Substitutions in a minibinder against a DUF3060 domain-containing protein

The target is a DUF3060 domain-containing protein from Frigoribacterium.

Target sequence: MTRRLSRTLGTLAVLAAALTTTGCTPGDDDATSAPTAPPETVEVTETVYGECVDGVATIVADDLDGPFDLGDCASVSIVGVDGSITLGEVEQLVLEGDRNTVVVADVGRVAFGGNGNTVEHGGDEPEVVDEGDDNTVTPTG

Starting binder sequence: NIILEKGFKVIARVRIDGFIRLYIAYLDDNDIIWFISYARPEKVFKKSFSEVAKDPNYSFELN

Co-folded model of the target and the binder:
Amino acid sequence: MTRRLSRTLGTLAVLAAALTTTGCTPGDDDATSAPTAPPETVEVTETVYGECVDGVATIVADDLDGPFDLGDCASVSIVGVDGSITLGEVEQLVLEGDRNTVVVADVGRVAFGGNGNTVEHGGDEPEVVDEGDDNTVTPTG
Amino acid sequence: NIILEKGFKVIARVRIDGFIRLYIAYLDDNDIIWFISYARPEKVFKKSFSEVAKDPNYSFELN
Repeated sequence: MTRRLSRTLGTLAVLAAALTTTGCTPGDDDATSAPTAPPETVEVTETVYGECVDGVATIVADDLDGPFDLGDCASVSIVGVDGSITLGEVEQLVLEGDRNTVVVADVGRVAFGGNGNTVEHGGDEPEVVDEGDDNTVTPTG
Repeated sequence: NIILEKGFKVIARVRIDGFIRLYIAYLDDNDIIWFISYARPEKVFKKSFSEVAKDPNYSFELN
């Protein structure tokens, strides 16, 4: 409920640079009318974890009540610990947490930022970038 | 829309080498955004607010 309150008209937030309105009257040469550039802002969005939206999913392993099946998703990132996750067709998989077990039907690339994770995959062997410790990637069956 | 404010911790998604990496991020008083690694919190990288605001490889989500 309250978290959506910060979504006051986005124009207003952007229009914090409302200093832009019209300072300019005749009298400028070919120089730009010193328009006030809008203040730089960085948006922070609300997201739904555990769902693939526009090809991107974030799974928080700590929030799962046992094994969790997401299905297909082009880009999947996992945080948290002790998750048991099943995925379908994935292009890129990142494990930023620890001690997660992932079974994936097919995966193109895997990155580990955390430790003690296991990825069991079908299909061809993925490309792996392992920045952690005690991570394993094994073929199914 | 929610805007990144000084002192607030958020989740950052950063595209690096085709992966989407996740960080805890916050904007400090000097307009520097700190990106703190989930796996190794002592590893931090920093970018100016202006750099991040113009770069489509960065996006931010409520924690």

Structures and binding outcomes alike are predictions from a modeled interface, not measurements.

Mutant 1 carries R21S, and predicted binding to the target is severely impaired. In the starting design, R21 on binder strand 2 rests against target V94 and forms salt bridges with target E96 and E131. Serine has neither the reach nor the charge to bridge those carboxylates, which probably explains why the mutant cannot be placed reliably on the target. The starting design remains the incumbent.

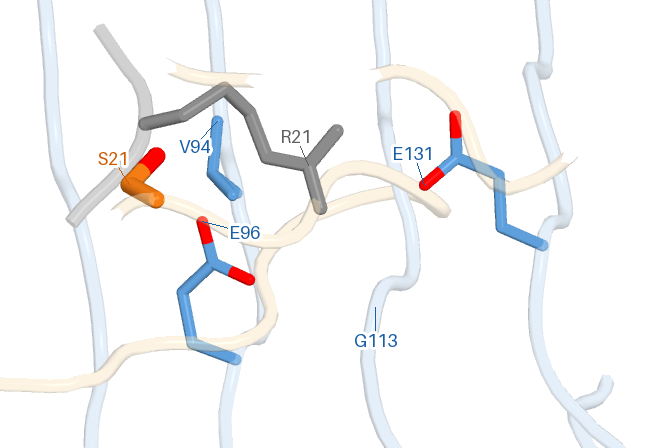
R21S laid onto the earlier pose near target V94, E96 and E131, with the old side chain gray, the new one orange and target residues blue. Each close-up shows one of several predicted models, with close polar atoms joined by dashes; only those that persist from model to model count as bonds in the text.

Mutant 2, I3N, is classified as strongly affinity-reducing in the prediction. I3, in the binder's N-terminal loop, lies against target T41, between binder residues that pair their backbones with target V42 and V44. With asparagine, no dependable complex emerges. Losing a beta-branched side chain may cost both the packing and the extended shape that this pairing needs.

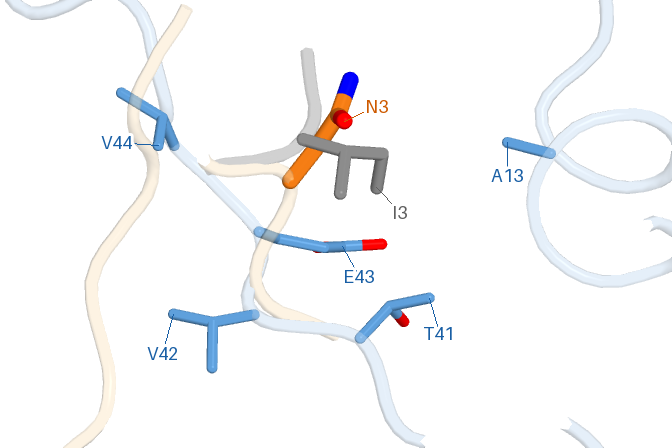
I3N laid onto the earlier pose, beside target T41, V42, E43 and V44.

Mutant 3 is R21F. Once it is made, the modeled interaction is badly undermined, and the binder has no well-defined position. Phenylalanine could in principle cover target V94, but it cannot form salt bridges with target E96 and E131. Taken with serine, this suggests that bulk cannot stand in for arginine's charged tip.

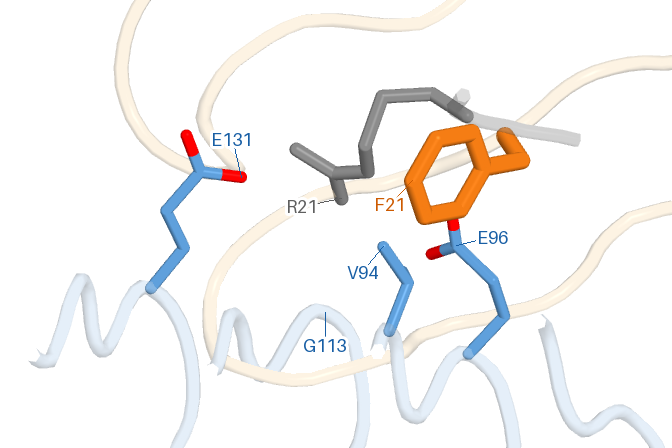
R21F laid onto the earlier pose, near target V94, E96 and E131.

Mutant 4, I2M, is flagged for a predicted affinity gain. This binder loop position keeps its backbone hydrogen bond to target V44 but loses its packing there. Elsewhere, binder L22 and A39 settle against target E96, while L22 leaves target V79. These contacts do not clearly explain the gain. I2M enters the incumbent.

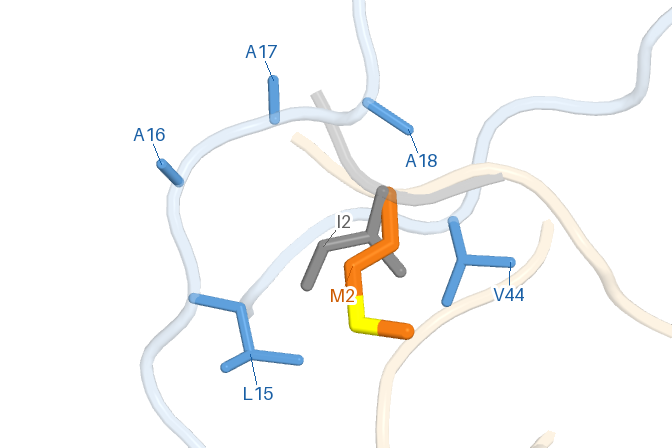
I2M, with the old binder laid onto the new pose, near target V44 and L15 to A18.

Mutant 5 combines N1R, A39G and F49L, and the computed result for binding is parity with the incumbent. Binder position 1 only grazes the target with either residue. In a binder loop, G39 exchanges alanine's packing against target E96 and G113 for a backbone hydrogen bond to E96. On the binder helix, L49 still meets target E40 and V42 but misses T41. Gains and losses may cancel, and none of these substitutions is kept.

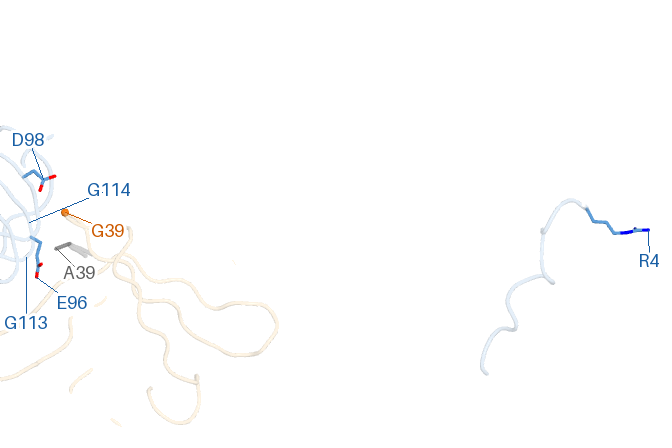
A39G near target E96, D98, G113 and G114.

Mutant 6 carries I3T, which according to the prediction makes the binder no better or worse at holding the target. Threonine sits against target T41 as isoleucine does. It is polar like asparagine but beta-branched like isoleucine, so shape seems to matter more here than hydrophobicity. The incumbent keeps I3.

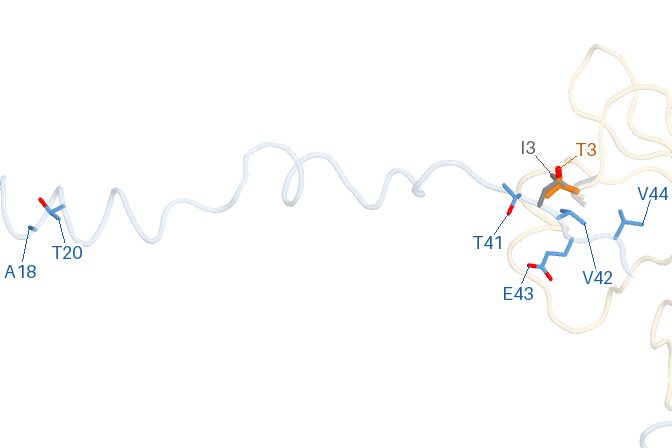
I3T beside target T41, V42, E43 and V44.

Mutant 7 carries L62I, and predicted binding is preserved. In the binder's C-terminal loop, either isomer contacts target V44 and E46 and pairs its backbone with target T45. Isoleucine adds a backbone hydrogen bond to target T47 without evident benefit, so L62 stays.

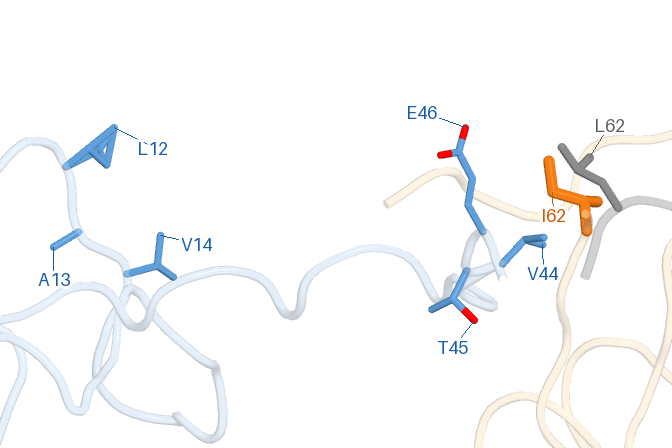
L62I near target V44, T45 and E46.

Mutant 8 combines R21K, A39F and F49M, and its predicted classification is strongly affinity-reducing. Binder K21 keeps the positive charge but scarcely reaches target E96 and E131, and the salt bridges disappear. Binder F39 lies against target E96 and G97 in place of E96 and G113, while binder M49 retains only target V42. Lysine's shorter reach would fit the other losses at position 21, though its effect is not isolated.

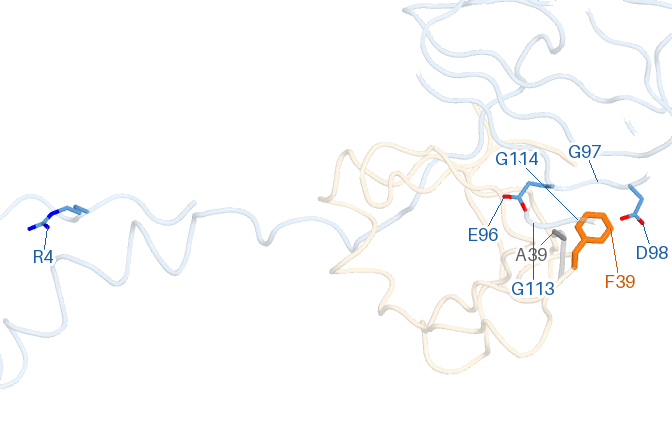
A39F near target E96, G97, D98 and G113.

Mutant 9 brings L4Y, L62H and N63Q. Once these are made, the modeled interaction is undermined. Binder loop residue L4 pairs its backbone with target V42 and nestles against V42 and V44, whereas Y4 makes no lasting contact. Binder H62 keeps target V44 and T45 and bonds to T47 but loses E46, and the terminal Q63 only brushes target Y49. Losing the L4 anchor is a plausible cause, although the other substitutions may contribute.

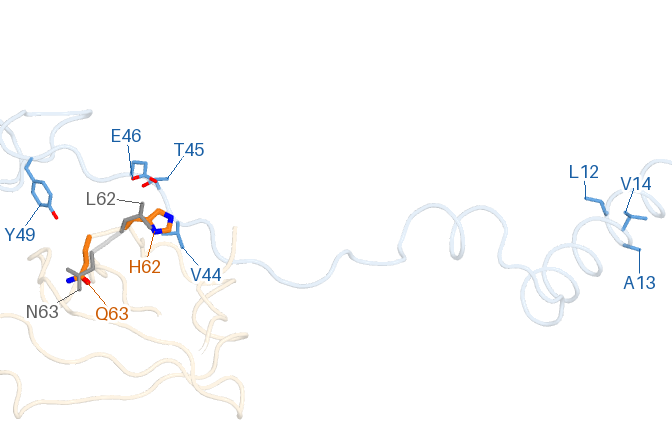
L62H and N63Q near target V44, T45, E46 and Y49.

Mutant 10, E61Q, is flagged as likely to leave predicted affinity unchanged. On binder strand 5, glutamine leans on target T47 just as glutamate does, suggesting that the negative charge matters little. The incumbent stands.

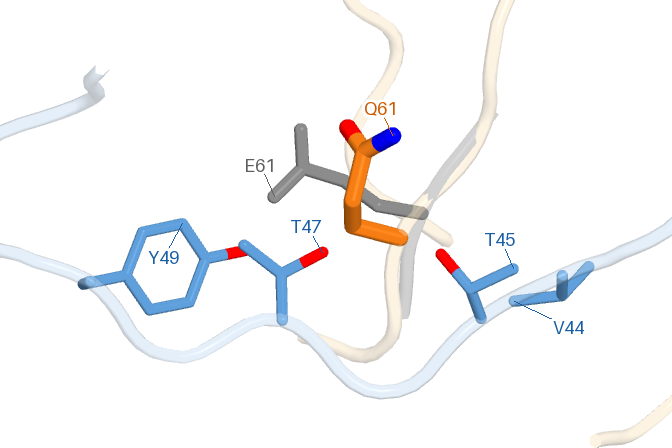
E61Q near target T45, T47 and Y49.

Mutant 11 combines M2L, L4T and A39Q, and the computed result for binding is a large loss relative to the incumbent. No trustworthy bound arrangement remains to inspect. In the incumbent, M2 and L4 pair with the backbone of target V44 and V42, and A39 fits against target E96 and G113. Threonine may cover the valines poorly and glutamine may crowd the site, but these effects cannot be separated.

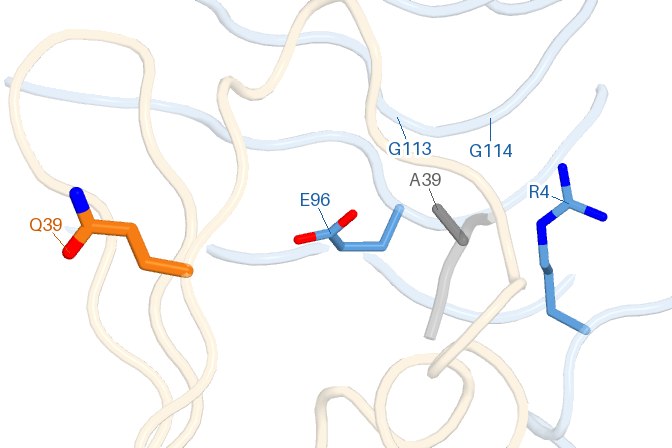
A39Q laid onto the earlier pose, near target E96, G113 and G114.

Mutant 12 carries R13L, Y38T and R40K, which are predicted to leave the binder's hold on the target about the same. On binder strand 1, L13 cannot make arginine's hydrogen bond to target T58. In the binder loop, the small T38 only skims target V79 and E96, where tyrosine packs, and K40 bonds to the backbone of target E131 instead of G113. The lost contacts seem dispensable, or are offset as binder I20 gains contact with target S75 and S77. The set is not kept.

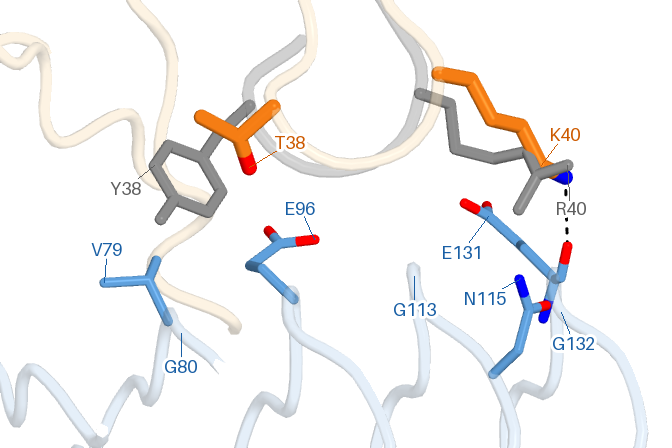
Y38T and R40K near target V79, E96, G113 and E131.

Mutant 13 carries F60R, and predicted binding is severely impaired. F60, on binder strand 5, covers target V42 and V44 while its backbone pairs with target T45. The arginine mutant yields no credible complex, probably because a flexible, charged side chain is a poor partner for this nonpolar patch.

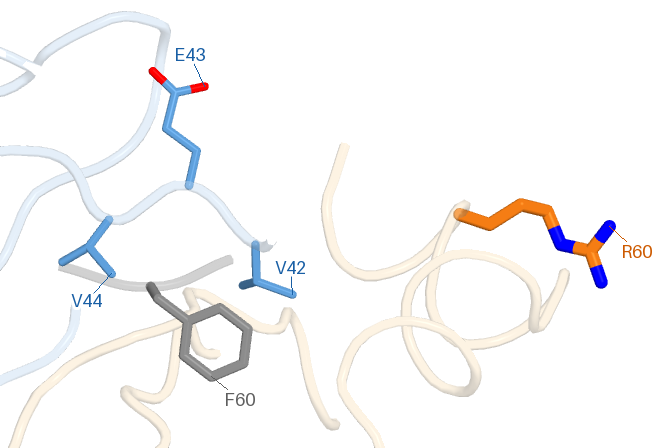
F60R laid onto the earlier pose, beside target V42, E43 and V44.

Mutant 14 is E61H. Once it is made, the modeled interaction is strengthened. Histidine keeps the packing against target T47 and adds a hydrogen bond to target T45. Since glutamine removes the charge without benefit, the gain plausibly comes from how the imidazole ring presents its hydrogen-bonding nitrogen, though contacts also shift elsewhere. E61H joins I2M in the incumbent.

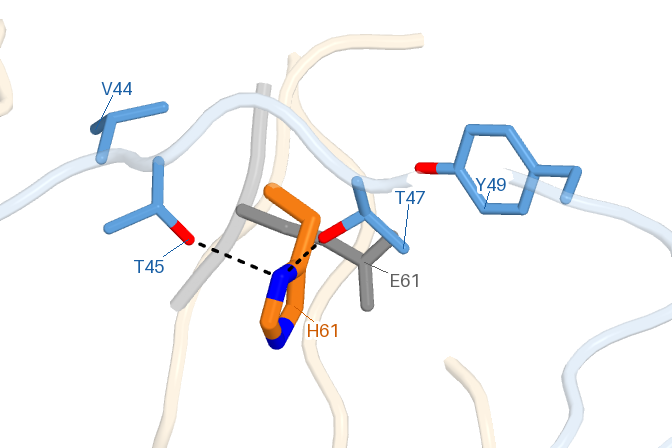
E61H near target T45, T47 and Y49.

Mutant 15, with I11L, Y38I and F49Y, is flagged for a predicted affinity gain. Binder L11, on strand 1, still meets target Y49, and binder I38 still meets target V79. The new tyrosine on the binder helix gives up target E40, retains T41 and V42, and hydrogen-bonds to the V42 backbone. Its hydroxyl offers an attractive explanation, but no mutant tests it alone. All three substitutions are carried forward.

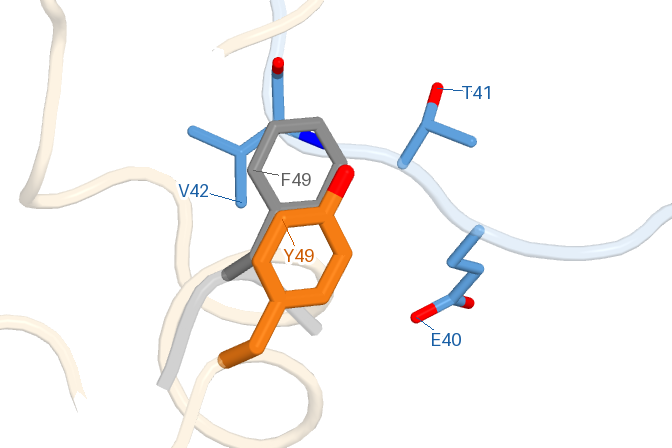
Binder F49Y beside target E40, T41 and V42.

Mutant 16 combines F8K, L22V and N63I, and the computed result for binding is a gain over the incumbent. Binder loop position 8 has no stable target contact before or after, and position 63 still only grazes target Y49. On binder strand 2, V22 keeps target V79 and the backbone hydrogen bond to target E96, but sheds packing against S77 and E96. Meanwhile, binder I38 gains contact with target E96, binder A39 trades its packing for a backbone bond to that residue, and binder R40 regains a salt bridge with target D133. The smaller, strand-favoring valine may let this loop settle, but the credit belongs to the set, which is kept.

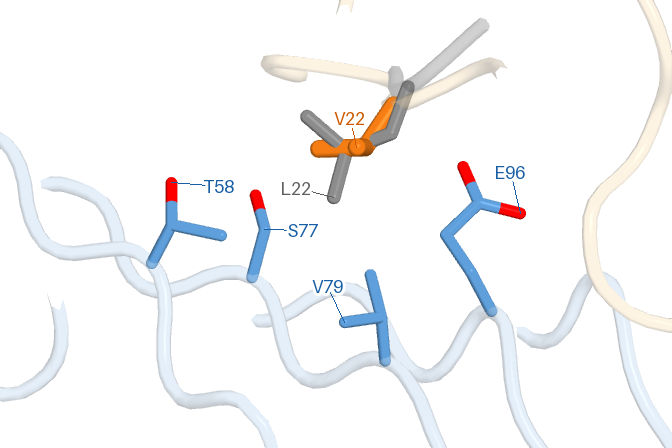
L22V near target T58, S77, V79 and E96.

Mutant 16 is the best design overall and is predicted to bind far better than the start, with a confidently modeled interface. It carries I2M, F8K, I11L, L22V, Y38I, F49Y, E61H and N63I.

Final binder sequence: NMILEKGKKVLARVRIDGFIRVYIAYLDDNDIIWFISIARPEKVFKKSYSEVAKDPNYSFHLI

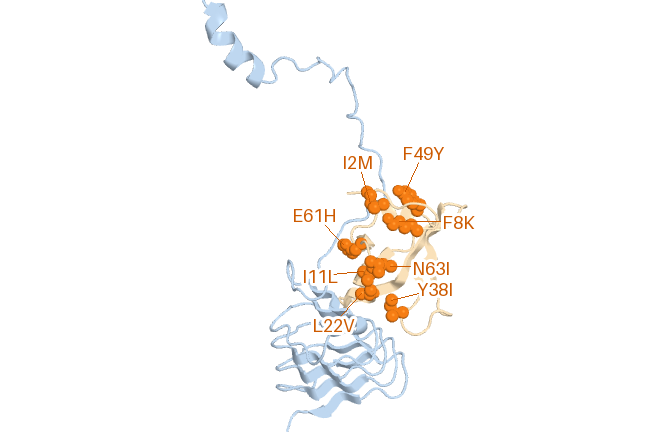
The whole final complex, with the target pale blue, the binder pale orange and side chains that differ from the start as orange spheres.

The predictions favor a binder that pairs its backbone with the target's V42 to T45 stretch through positions 2, 4, 60 and 62, covers target V42 and V44 with L4 and F60, and reaches target E96 and E131 with arginine at 21. Binder F19 lies across the target surface around V94 and A111, but is never varied. Also favored on the binder are methionine at 2, a beta-branched residue at 3 and histidine at 61. Tyrosine at 49 and valine at 22 are supported only within combinations, as is keeping position 39 small. The predictions argue against serine, phenylalanine and probably lysine at 21, asparagine at 3 and arginine at 60, and, less certainly, against replacing L4 or enlarging A39.